# Mutating a minibinder against a Larkinella LytTR-type protein

The target was an HTH LytTR-type domain-containing protein from Larkinella.

Target sequence: MESTLVTHLSGWGNYTRIHYADGKEKVVCRTLKRALAKTPFSHFIRIHRKTAVNPFFVARIRWPANAQAGSARCIIKGSASPGGQSLTVSRRRIALVRRQFDQYHHVADGHS

Starting binder sequence: NEYERQLSFYEELVNEIEESGGFKAEVEEISRLLYRAYALLLRIERAGSAEARRLERRFLSVMARVQDIMIAIFEAEQ

The predicted pose of the binder on its target:
Amino acid sequence: MESTLVTHLSGWGNYTRIHYADGKEKVVCRTLKRALAKTPFSHFIRIHRKTAVNPFFVARIRWPANAQAGSARCIIKGSASPGGQSLTVSRRRIALVRRQFDQYHHVADGHS
Amino acid sequence: NEYERQLSFYEELVNEIEESGGFKAEVEEISRLLYRAYALLLRIERAGSAEARRLERRFLSVMARVQDIMIAIFEAEQ
């Protein structure tokens, strides 16, 4: 009954699953790309071909030590799971995702 | 802070919806909810730890209502 915020979106084909912080889910007939083009999801960050996250709910991202160490892990706060939810950041998207999170915070990860 | 960033972002989103012209009742409700969320942030700034956590839950609940209205608009836009 209580409303909660959307933490992330997962896509497959012509459908997108909307994931709420309380574990509730809703399916819309939109590709992930189309859903991300529109309010209120236009600020979500696509971390994987099939996944985009609400940056408000990202507690932290565990970056790999180098490109050969594997994918990054995006840790979602405020999920129904007490320990949070871990989502995969595609290896090929790591550089772009880092830039997009920097833009979201207006702070570069390195310091100047 | 992060709450202020989210509030500012939703204010920009509701402005975009208002410019479209098609959802006047929804824009009015969102605007009222965003004003309530802003008032909660001001109270949070002055609150002790326990009260701040209670007010933060209310802030997030108000923002979730805004989100739900925006998702309803999103679904209505074919």

All structures here were predicted, and every effect on binding was judged from those models rather than measured.

## The contacts around target L5 and F56

The first step was M63A, at a helix 3 methionine that only grazed target L5. Predicted affinity was essentially unchanged, and the mutation was not kept. Alanine also just brushed L5, suggesting that the longer side chain had contributed little.

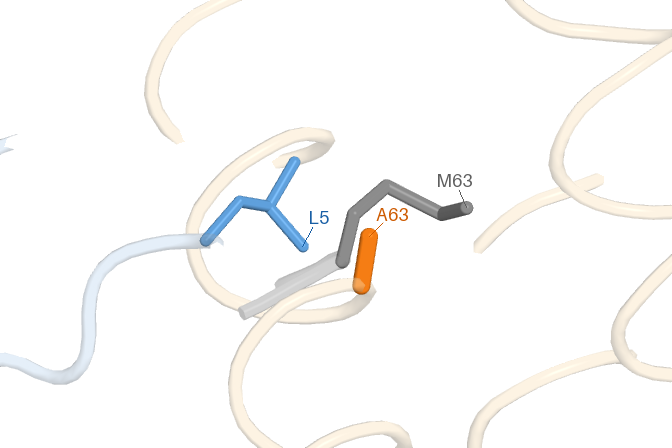
M63A beside target L5, with the old side chain in gray, the new one in orange and target residues in blue. Throughout, dashed lines are the polar contacts of just the one model drawn; only those that persist from model to model count as bonds in the text.

Step 2 combined E2M, F9L and Q67I. Binder E2 had touched target F56 and hydrogen-bonded to Y104, while binder F9 lay against target H43. Binder Q67 contacted target L5 and V6 and hydrogen-bonded to the backbone of T4 and V6. The modelled interface deteriorated sharply, so the parent sequence stayed. No reliable binding arrangement emerged. Isoleucine cannot make glutamine's side-chain hydrogen bonds, but any of the mutations could have been responsible.

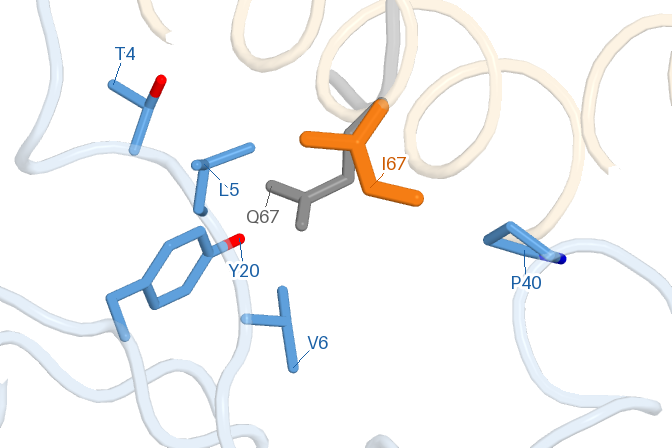
Q67I with target T4, L5, V6, Y20 and P40.

Step 3 tried E2W alone, replacing the glutamate beside target F56 and Y104. This was predicted to weaken binding and was dropped. Tryptophan touched F56 and bonded to its backbone, and binder R5 gained a bond to the target Q103 backbone. However, the hydrogen bonds to target Y104 disappeared, as did the one from binder Q67 to target T4. The bulky ring may have nudged the whole binder out of position.

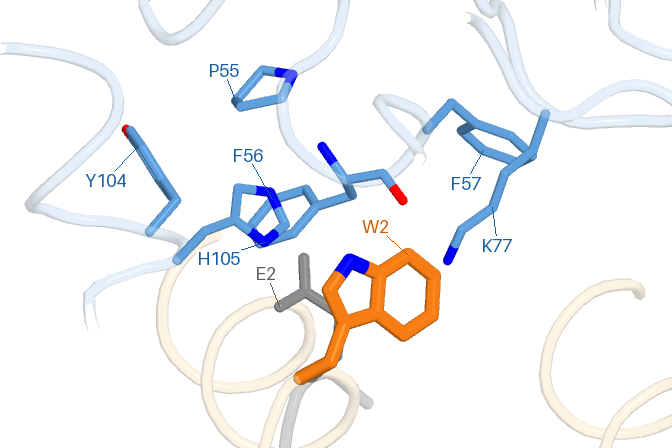
E2W among target P55, F56, F57, K77, Y104 and H105.

In step 4, E2A, F9Y and Q67R changed the side chains facing target F56 and Y104, H43, and the T4 to V6 loop, respectively. The variant was expected to be a much weaker binder and was discarded. It could not be placed on the target with confidence, leaving no contacts to explain the loss.

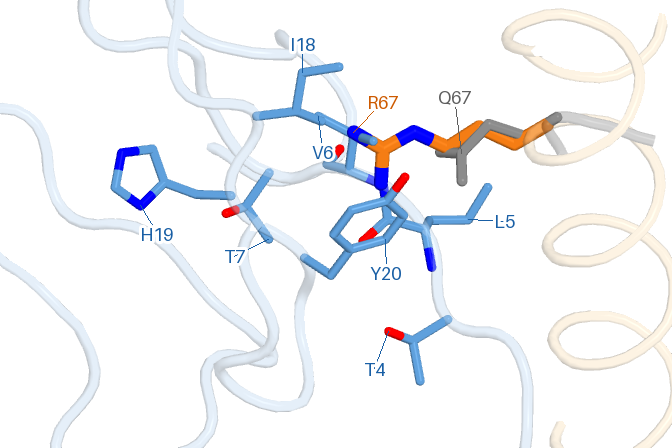
Q67R, overlaid on the parent's pose, near target T4, L5, V6 and Y20.

Step 5 brought together Q6N, L13Q and Q67M. Binder Q6 had touched target F56 and bonded to Y104, binder L13 rested on target T39 and P40, and binder Q67 held the target's T4 and V6 backbone. Predicted affinity decreased, and the parent sequence was retained. The asparagine kept only F56 and the new glutamine only T39, while methionine lay against V6 and P40 without the backbone bonds. Lost hydrogen bonds plausibly outweighed a new salt bridge from binder E2 to target K77, though the mutations' effects could not be separated.

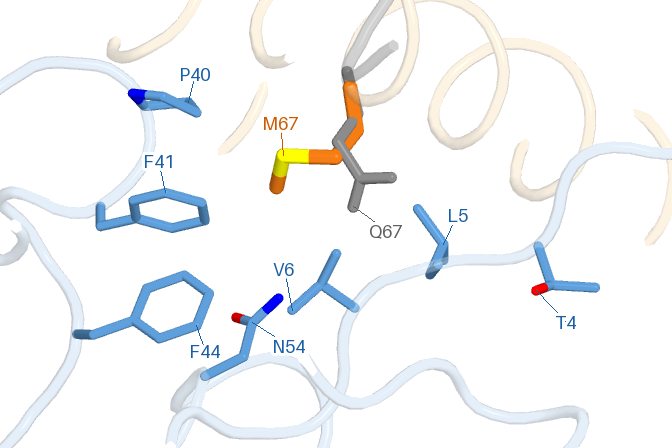
Q67M with target T4, L5, V6, P40 and F41.

## The T39 loop and the target's N-terminus

Step 6, M70V, altered a helix 3 methionine lying across target T39 and P40. The modelled interaction got far weaker, and valine was rejected. The prediction gave no trustworthy pose. A short, beta-branched residue may fail to reach this loop, and it is also less suited to a helix.

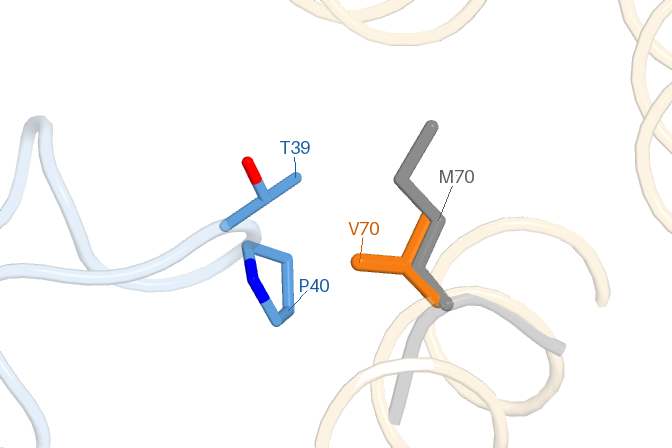
M70V, overlaid on the parent's pose, beside target T39 and P40.

Step 7, L13N, altered the helix 1 leucine touching the same two target residues. The modelled interface improved, and L13N entered the parent sequence. Asparagine gave up P40 but stayed against T39 and hydrogen-bonded to it, which glutamine had not done in step 5. This site seemed to reward a polar group placed where it could find a partner.

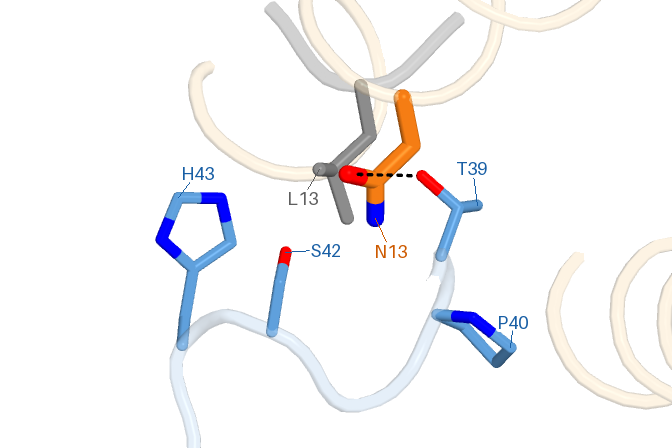
L13N facing target T39, P40, S42 and H43.

Next came S61R, at a binder serine with no consistent target contact. Predicted affinity stayed about level, so serine remained. Arginine formed a salt bridge with the target's E2, but such a pair near a chain end may gain little over interacting with water.

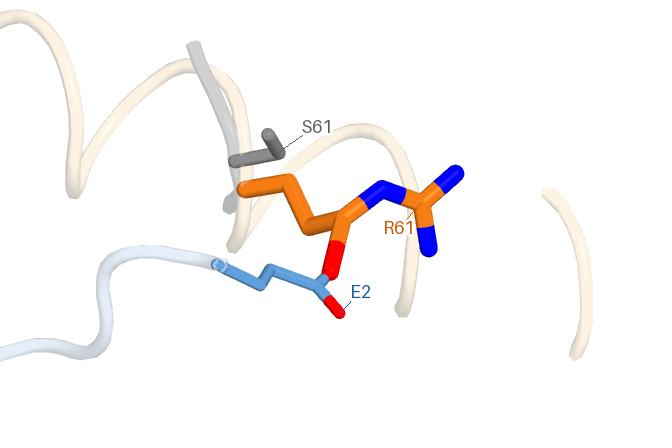
S61R and target E2.

Step 9 was M70Q, at a methionine that in this parent touched only target P40. It was predicted to weaken binding greatly and was not adopted. Glutamine still touched P40, so the contacts alone did not explain the drop. Together with the valine result, it suggested a need for both reach and nonpolar character against the proline ring.

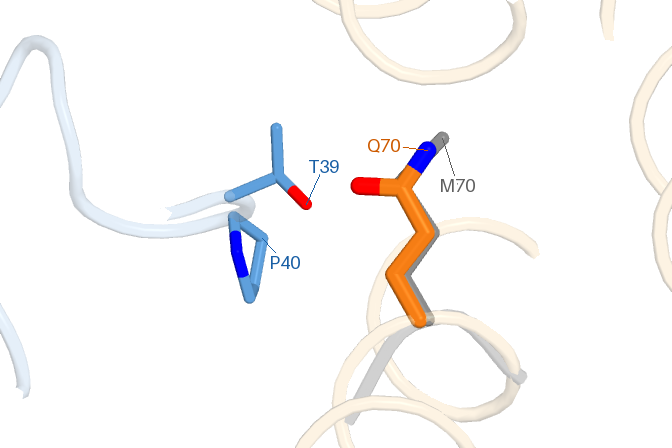
M70Q beside target T39 and P40.

Step 10 combined L60Y, M63K and D68E on helix 3. The leucine had rested on target F56, the methionine grazed target L5, and the aspartate hydrogen-bonded to target S3. A large decrease in predicted affinity ruled the set out. Tyrosine left F56 for target T4, L5 and F57, bonding to the L5 backbone, while lysine leaned on L5 and glutamate scarcely reached S3. Binder Y3 also lost F56, and the hydrogen bonds to target Y104 broke. Crowding by tyrosine was one possible cause, but it was not tested alone.

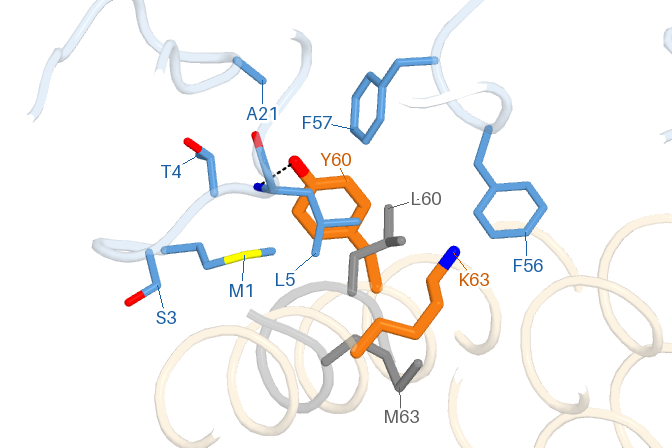
L60Y and M63K near target S3, T4, L5, F56 and F57.

## From target H43 across to Y20 and F56

Step 11 introduced E2K, N13Y and F59A. Binder E2 had contacted target F56 and Y104, binder N13 bonded to target T39, and binder F59 had no lasting target contact. The modelled interaction got stronger, and all three joined the parent sequence. Tyrosine spread over target T39, P40 and H43, making hydrogen bonds to S42 and H43 that involved both backbone and side chains. Lysine kept only F56, alanine made no steady contact, and binder positions 2 and 6 lost their bonds to Y104. Tyrosine's combination of a broad ring and a hydroxyl offered a plausible explanation, although no variant isolated it.

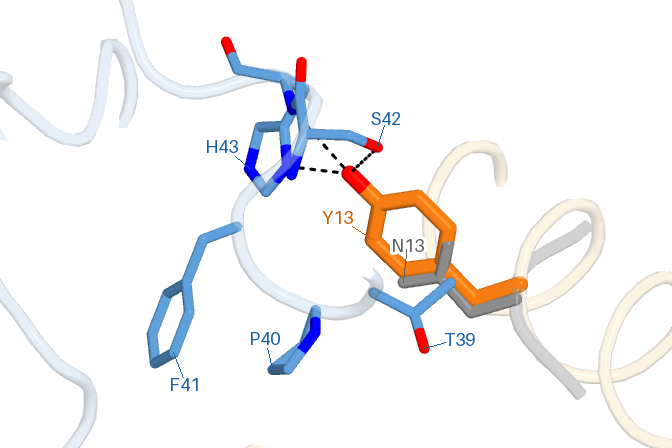
N13Y with target T39, P40, F41, S42 and H43.

Step 12 retried S61R in the new parent, where the serine still lacked a regular partner. The modelled interface was about as good as before, and the mutation was again left out. This time arginine only skimmed target E2, consistent with a peripheral position.

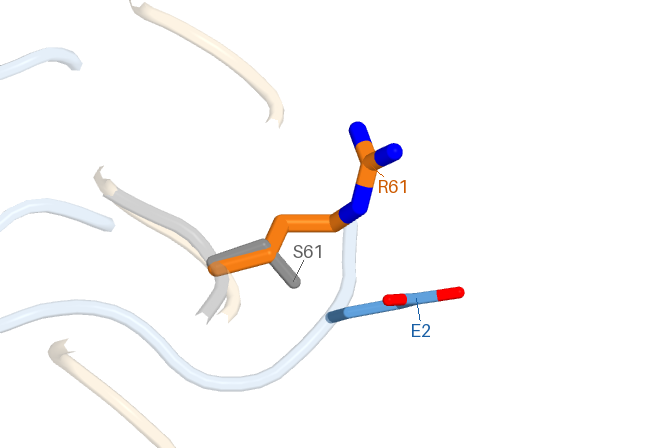
S61R near target E2.

Step 13, F9N, replaced a binder ring that now touched both target H43 and Y104. The result was expected to be a far weaker binder, so phenylalanine stayed. Asparagine kept H43 but lost Y104, probably because a small amide could not span the two aromatic side chains.

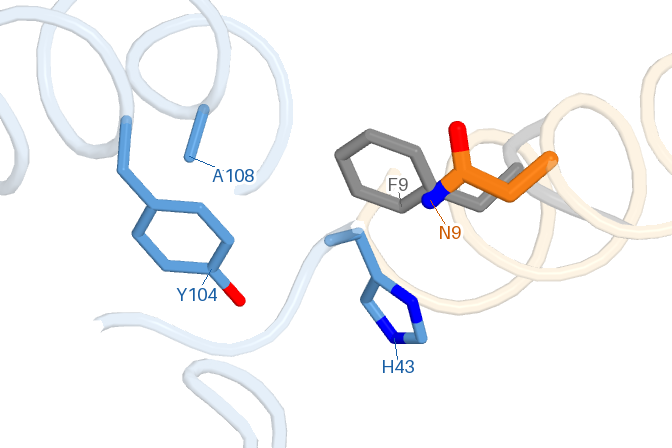
F9N with target H43, Y104 and A108.

In step 14, D68E alone lengthened the aspartate that bonded to target S3. There was no appreciable change in predicted affinity, and the parent sequence stood. Glutamate touched target S3 and Y20 and moved its hydrogen bond to Y20, apparently an even trade. That made D68E a less likely cause of the loss in step 10, although the parent differed.

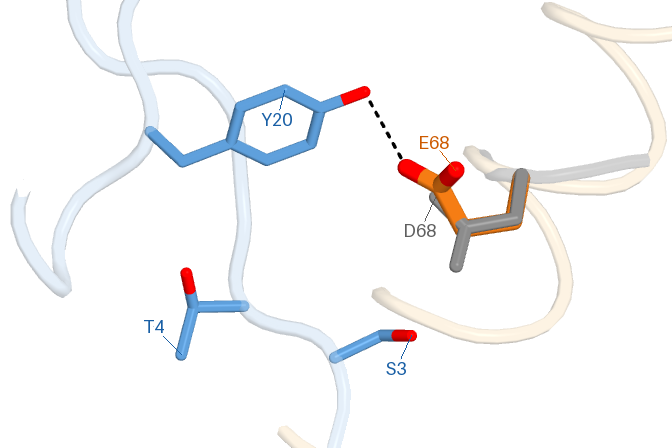
D68E with target S3, T4 and Y20.

Step 15 made L60R, at the binder leucine resting on target F56. The modelled interface deteriorated severely, and arginine was not kept. It left F56 and made only glancing contact with target L5. Binder Y3 lost F56 too, while binder R5 and F9 moved onto it and binder K2 approached the like-charged target K77. As with tyrosine earlier, replacing this compact nonpolar residue seemed to disrupt the fit around F56.

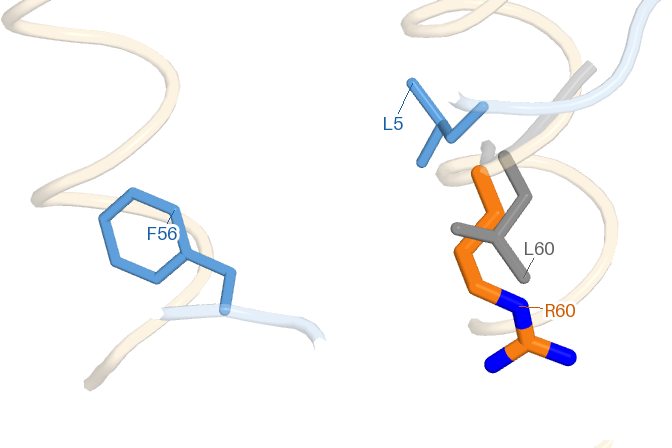
L60R beside target L5 and F56.

Step 16 made Q6L, at a binder glutamine that still touched target F56 but no longer bonded to Y104. Predicted affinity increased, and the mutation was kept. Leucine contacted both target L5 and F56, a greasy patch that probably suited it better than an amide. Elsewhere, binder E16 gained a hydrogen bond to target T39, binder M70 regained contact with T39, and binder I71 reached target Y20.

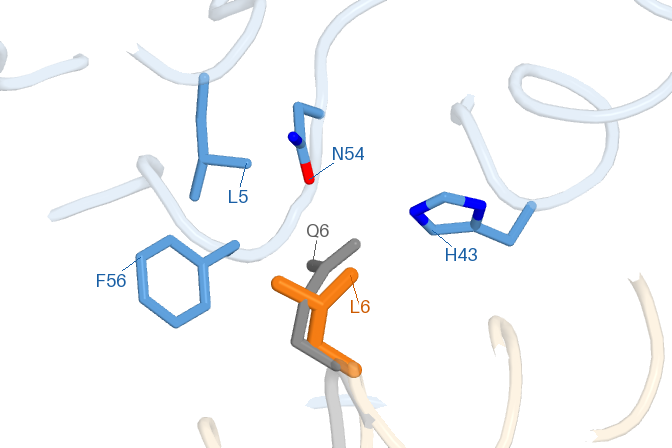
Q6L among target L5, H43, N54 and F56.

## The interface as a whole

The best design carried E2K, Q6L, L13Y and F59A relative to the start. Its interface was confidently modelled, and it was expected to be a much stronger binder.

Final binder sequence: NKYERLLSFYEEYVNEIEESGGFKAEVEEISRLLYRAYALLLRIERAGSAEARRLERRALSVMARVQDIMIAIFEAEQ

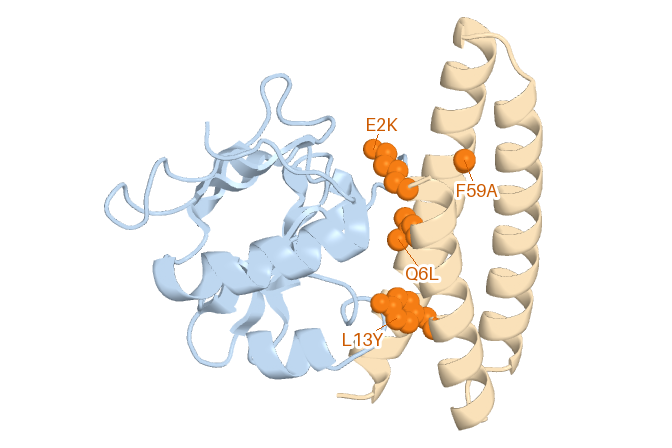
The final complex, with the target in pale blue, the binder in pale orange and side chains that differ from the start as orange spheres.

The predictions favored leucines at binder positions 6 and 60 around target F56, and phenylalanine at binder position 9 against target H43 and Y104. At binder position 13, they favored a side chain that hydrogen-bonded to the target's T39 to H43 loop, with tyrosine in the best design. Binder position 70 did best with long, nonpolar methionine against target P40.

Binder Q67 looked worth keeping for its bonds to the target backbone, although it was only changed alongside other residues. Binder A64, I71, F74 and E75 also carried the interface but were never varied.

The models disfavored tryptophan at binder position 2, asparagine at 9, arginine at 60, and valine or glutamine at 70. New polar contacts from positions 61 and 68 brought no predicted gain, so the models favored preserving the nonpolar fit over adding charged contacts at the edge.